The target is a universal stress protein from Methanosarcinales.

Target sequence: MKLLLPTDGSTYSENAAMVAGRIAKKHNAEIVIVHVVEDKGLGRKSWRESGAEQVTSSIKEKLVSMGCEESKLHAEIVDGNAPEKIVKTARMHNVDRIIIGTSGHTGIKKIMGSVTQKVLQISDTLVLVVPPDYKIEA

Starting minibinder sequence: QNIRYTADFENNVARYIIGDYIFNVRIEEIGKKALFEFTDVKTGQKLFIYAAGKDDESYLKAIRVVADVLQ

Computed backbone of the complex, before any changes:
């Protein structure tokens, strides 16, 4: 089993990471942690990639602290349009599930950020949307 | 895993029992896909699953995701 975990370093992506980690521990699954960088700057890609490495490393450390096997955690940093690159990464790795956080928690139409809404429109892969107020008991 | 369900087609609601958890499930079919809203009856907490298809296998996969989160 292979999971895709999009992350942007927000508290919403950390909540989704906790859910993904729980699933991965149960199935001994691989997790592809993807961070998408929109490069609109002039030649600042190296600096932004260093910040992007911290985003993915922080989530990887959290998953290891939960008991996920580090050898099954893969970090990817890609440039471009976030929903398109998330779906492309899911296809390239043939993932079973996309686990994505959101800022909303009321009704289907009110839970979606722009990135999440577009991912749901274009994904051929099952998507679990984790609301910000969802709590997993330890 | 012990998963049991009842359905109320007049209200477009299903009730799923997953171990000790009870969910009210609303399903919205959108083109070739289905959106599942799982509401825990005790806490009111929600999870949303966008299934890749509308067939029985795709629905079972959506329900399995919730079971995996809970255990």

All structures and binding outcomes described here are computed, and none has been measured.

The first trial changes I to M at binder position 49, a strand site that rests against target L126 and L128. With this replacement, the binder is predicted to hold the target far less firmly. M49 reaches the same leucines, although binder A52 loses touch with target T125. The long, flexible methionine may fit this surface less snugly than a compact, branched side chain. The starting design remains the current lead.

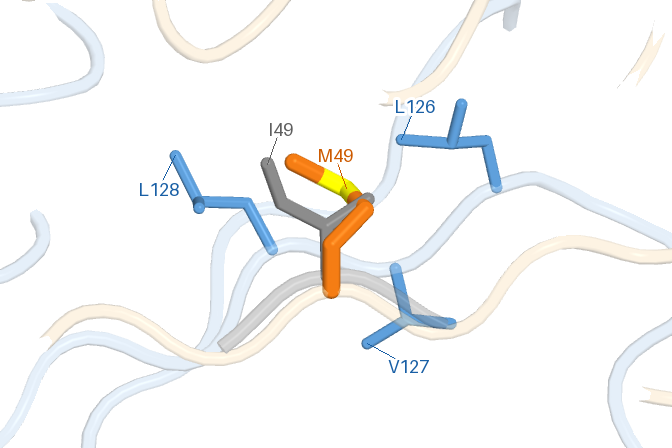
I to M at position 49, with the old side chain gray, the new one orange, and target L126, V127 and L128 blue. Throughout, dashed lines are the polar contacts of just the one model drawn; the text follows the consensus of the predictions, so the two can differ.

On the same strand, binder L47 lies against target L128 and Y134. Changing L to M at position 47 weakens predicted binding. M47 keeps Y134 but loses L128, which suggests that leucine's forked tip is better at bridging them.

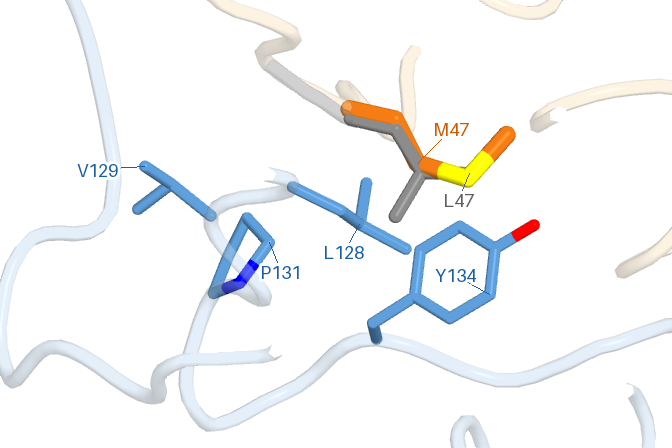
L to M at position 47, with target L128, V129, P131 and Y134.

In the binder's helix, D68 forms salt bridges with target K26 and R97, hydrogen-bonds to H27, and touches I23 and H27. When D to M at position 68 is applied, binding is expected to weaken. M68 meets target M1, I23 and H27, while binder Q71 gains a backbone hydrogen bond to target K26 and binder A52 leaves target T125. The gains probably cannot make up for removing a negative charge from a basic patch.

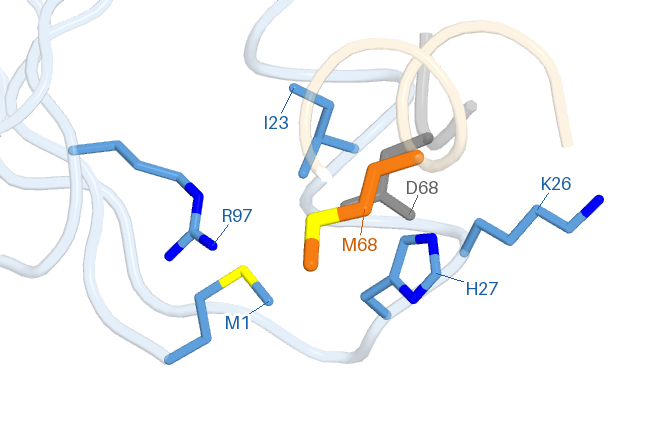
D to M at position 68, with target M1, I23, K26, H27 and R97.

The next trial replaces the same salt-bridging aspartate, with D to L at position 68. The modelled binder holds the target much less firmly than the current lead. L68 touches only target M1 and H27, and binder A52 again parts from target T125. Both hydrophobic replacements give up the salt bridges and the hydrogen bond to H27, the likely shared cause of their losses.

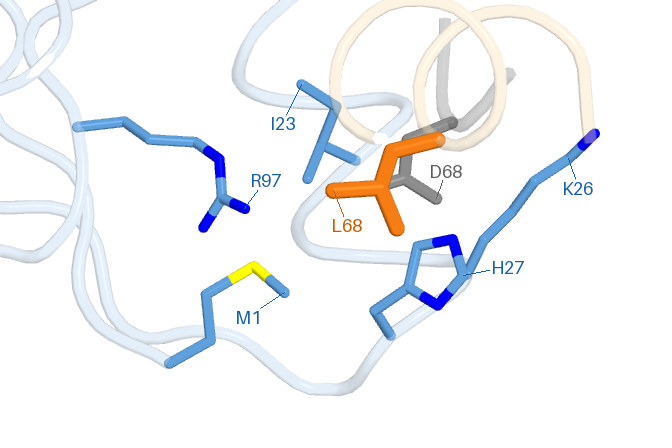
D to L at position 68, with target M1, I23, K26, H27 and R97.

Binder K46 only grazes target P131 and Y134. Changing K to R at position 46 leaves predicted binding about as it is. R46 also brushes target H105 and G107, but such glancing contacts seem to add little, and the replacement is not kept.

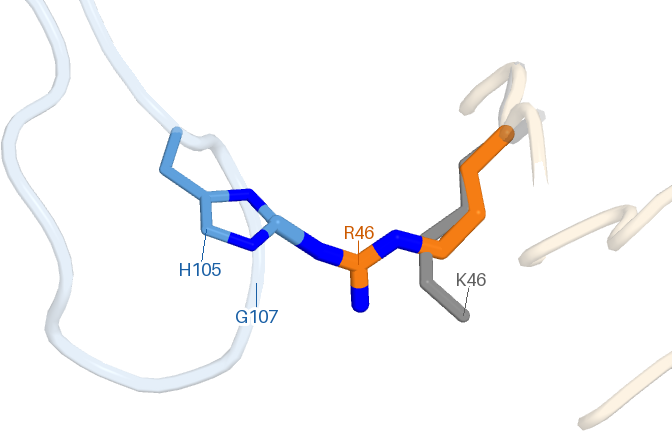
K to R at position 46, with target H105 and G107.

Binder R26, on another strand, makes no lasting contact with the target. When R to K at position 26 is applied, binding is expected to persist essentially unchanged. The lysine keeps the positive charge and likewise stays out of the interface, which probably explains the result. The current lead is still the starting design.

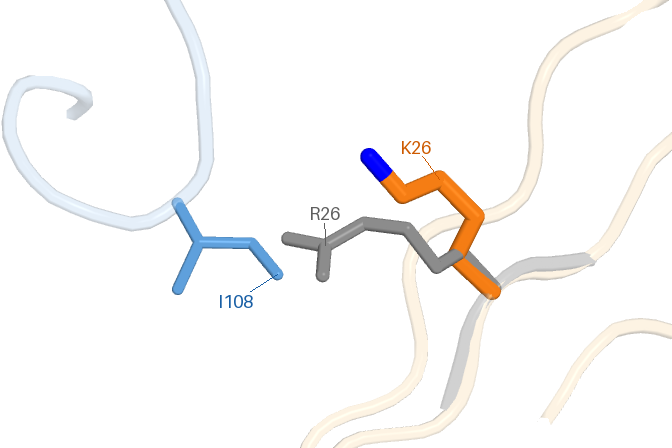
R to K at position 26, with target I108.

At the end of the binder's helix, L70 hydrogen-bonds through its backbone to target R22. With L to V at position 70, the binder is predicted to hold the target more firmly. V70 only skims target R22 and Y134, so the contacts do not explain the gain. This variant becomes the current lead.

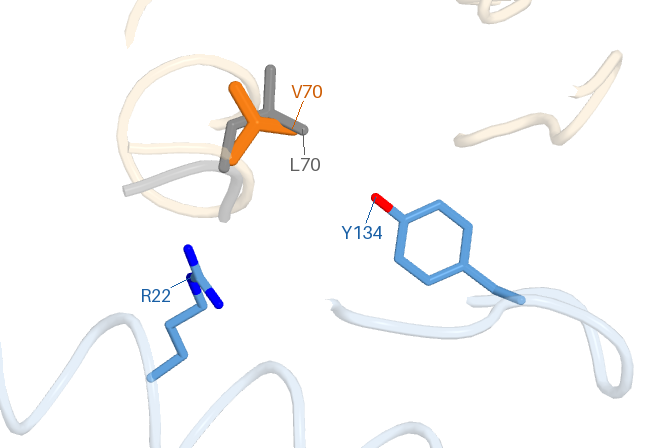
L to V at position 70, with target R22 and Y134.

From its strand, binder K33 hydrogen-bonds to the backbone of target L120, Q121 and S123. Changing K to H at position 33 leaves computed binding much the same. H33 gives up those bonds and just brushes S123, while binder F48 gains contact with target M112. Either that packing compensates or the lysine's bonds contribute little. The current lead keeps K33.

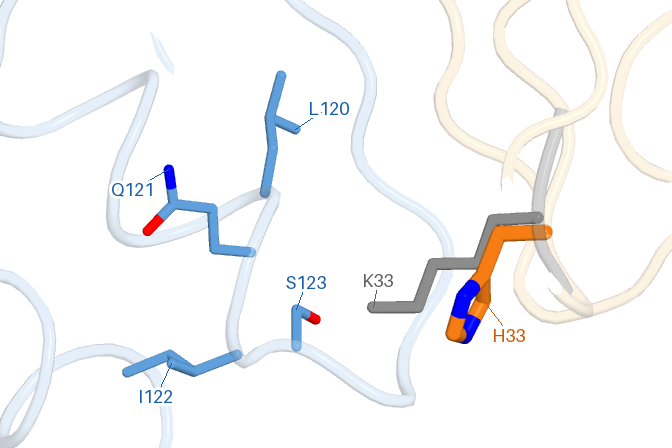
K to H at position 33, with target L120, Q121, I122 and S123.

The next trial returns to binder I49, seated against target L126 and L128. When I to Y at position 49 is applied, binding is expected to weaken sharply. The variant cannot be placed reliably on the target, so its contacts are unknown. A bulky ring with a polar hydroxyl may simply not fit where isoleucine does.

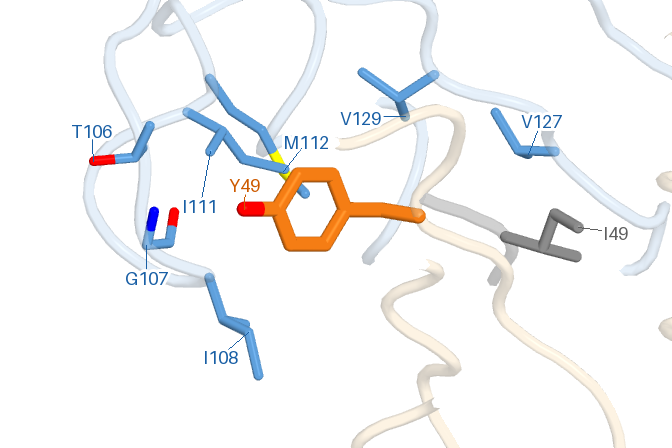
I to Y at position 49, overlaid on the current lead's pose, with target T106, G107, I108, I111, M112, V127 and V129.

Binder Q45, a strand residue, lies along target Y134 and K135 and hydrogen-bonds to the backbone of K135. With Q to R at position 45, the modelled binder holds the target less firmly. R45 makes only faint contact with target D133 and K135. The lost bond and packing probably account for this, and a positive charge near K135 may add to the cost.

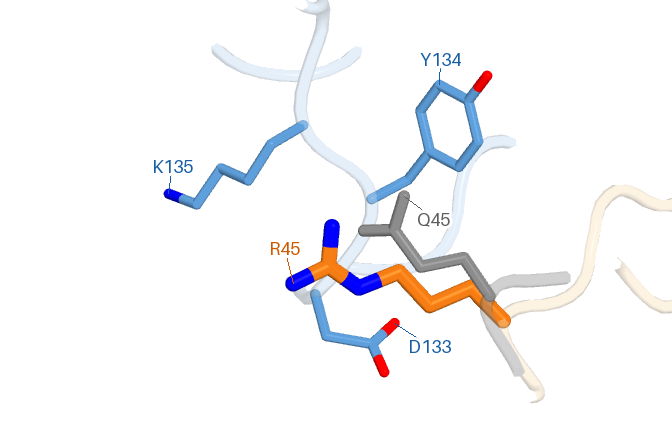
Q to R at position 45, with target D133, Y134 and K135.

Binder Y50 leans on target L120 and pairs backbone to backbone with target V127. Changing Y to R at position 50 strengthens predicted binding. R50 keeps those contacts, packs against V127, and hydrogen-bonds to the backbone of target L120, S123 and T125. Nearby, binder I30 gains contact with target L120 and Q121, and binder K33 trades its bonds to the target backbone for a salt bridge with target D124. Arginine plausibly suits this site because it can donate hydrogen bonds to exposed carbonyls where a target helix ends. The replacement joins V70 in the current lead.

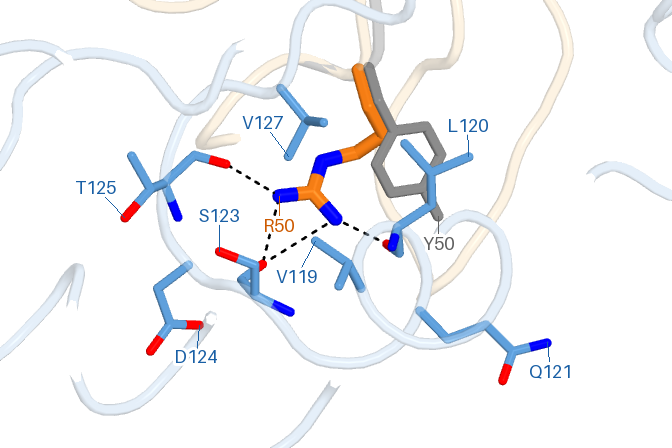
Y to R at position 50, with target V119, L120, Q121, S123, D124, T125 and V127.

Binder Y16 sits on a strand and has no stable contact with the target. When Y to A at position 16 is applied, binding is expected to strengthen. A16 makes no stable contact either. Elsewhere, binder K33 loses its salt bridge, and binder R50 and A52 lose their packing against target V127 and T125, respectively. These changes offer no explanation for the improvement. A16 is carried forward with R50 and V70.

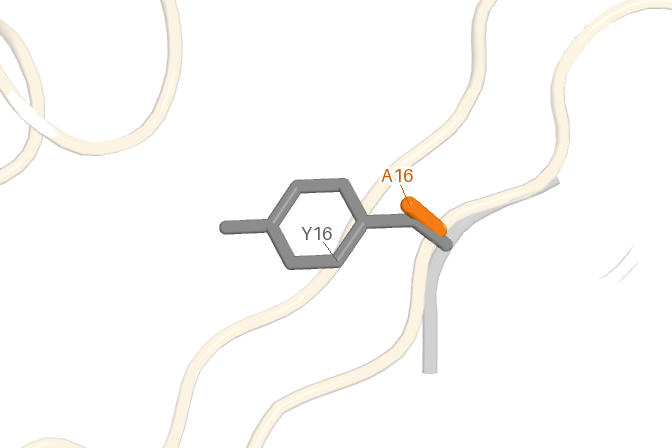
Y to A at position 16, with no target residue near enough to be drawn.

At the binder's C-terminus, Q71 lightly touches target R22 and K26. With Q to V at position 71, the binder is predicted to hold the target about as firmly. V71 brushes the same residues, suggesting that this side chain matters little, and the current lead is unchanged.

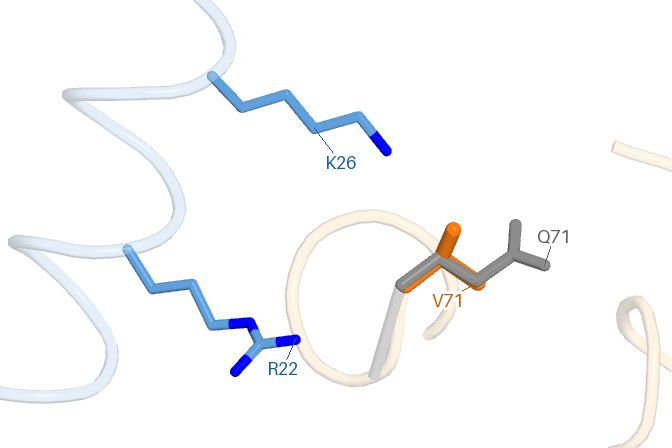
Q to V at position 71, with target R22 and K26.

In the current lead, I49 still rests on target L126 and L128. Changing I to L at position 49 leaves modelled binding roughly as it is. L49 keeps both partners, while binder R50 and D68 add packing against target V127 and K26, respectively. Set beside methionine and tyrosine, this suggests that the site prefers a branched aliphatic side chain of about this size. I49 stays.

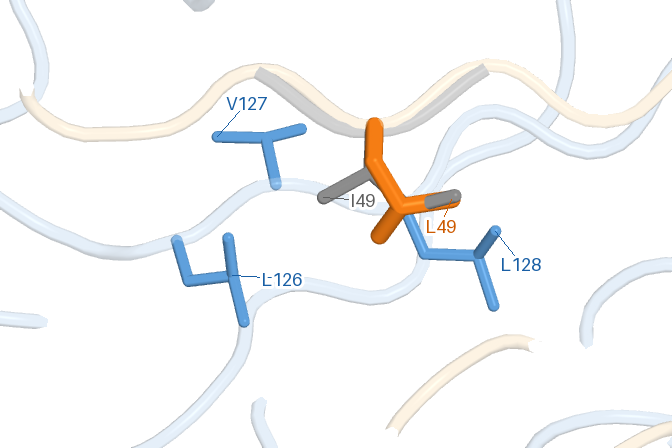
I to L at position 49, with target L126, V127 and L128.

Binder R50 bonds to the backbone of target L120, S123 and T125, leans on L120, and pairs with V127. When R to Q at position 50 is applied, binding is expected to remain about the same. Q50 keeps the V127 pairing and both kinds of contact with L120, but loses S123 and T125. Binder K33 regains a bond to the target's L120 backbone. A hydrogen bond to L120, which arginine and glutamine make and tyrosine does not, may matter more than charge. The current lead keeps R50.

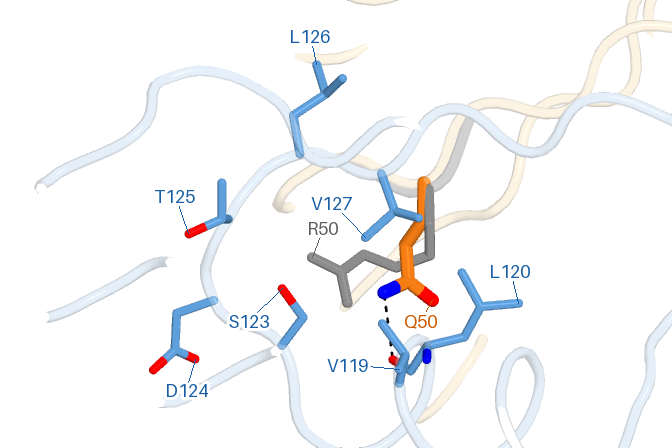
R to Q at position 50, with target V119, L120, S123, D124, T125, L126 and V127.

In the binder's helix, V69 nestles against target V19, I23 and Y134, and its backbone hydrogen-bonds to target R22. With V to I at position 69, the binder is predicted to hold the target about as firmly. I69 keeps these contacts and reaches target L128, and binder R50 packs against target V127. The site appears to accept the extra bulk without rewarding it, so V69 stays.

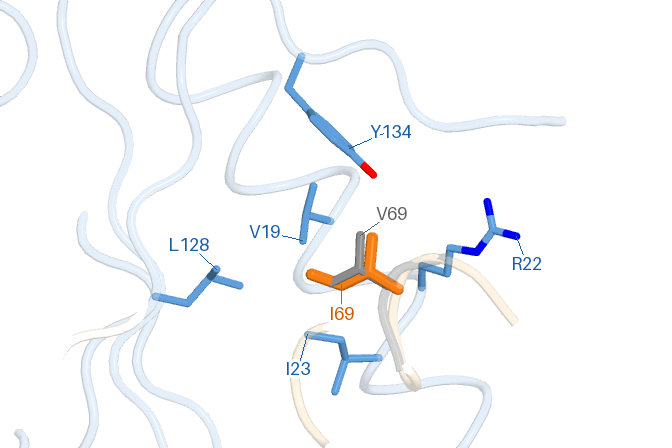
V to I at position 69, with target V19, R22, I23, L128 and Y134.

The best design overall combines L to V at position 70, Y to R at position 50 and Y to A at position 16. Its predicted binding is far better than that of the starting design, and its interface is modelled with confidence.

Final sequence: QNIRYTADFENNVARAIIGDYIFNVRIEEIGKKALFEFTDVKTGQKLFIRAAGKDDESYLKAIRVVADVVQ

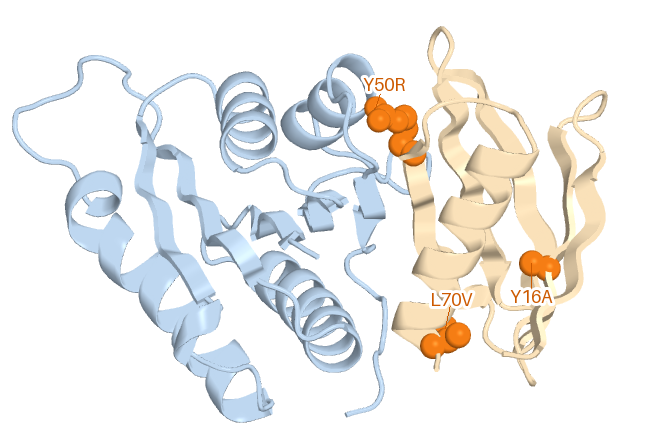
The final complex, with the target pale blue, the binder pale orange, and the side chains that differ from the start as orange spheres.

Against this target, the predictions favor a binder strand that pairs with target V127 and V129 through the backbones of binder positions 50 and 48. Along that strand they favor glutamine over arginine at 45, leucine over methionine at 47, and isoleucine or leucine at 49, where methionine and tyrosine are especially costly. Position 50 does best with a flexible hydrogen-bond donor, arginine or glutamine, that reaches the target backbone at L120. Binder I30, F48 and V65 supply further hydrophobic contact, though no trial tests them.

On the binder's helix, the predictions favor aspartate at 68, facing the target's basic patch, and valine or isoleucine at 69. Valine at 70 and alanine at 16 also help, for reasons the contacts do not reveal, while positions 26, 33, 46 and 71 tolerate the replacements tried. Above all, the predictions argue against disturbing the branched side chains that cover target L126 and L128, or trading the charge at binder position 68 for a hydrophobic group.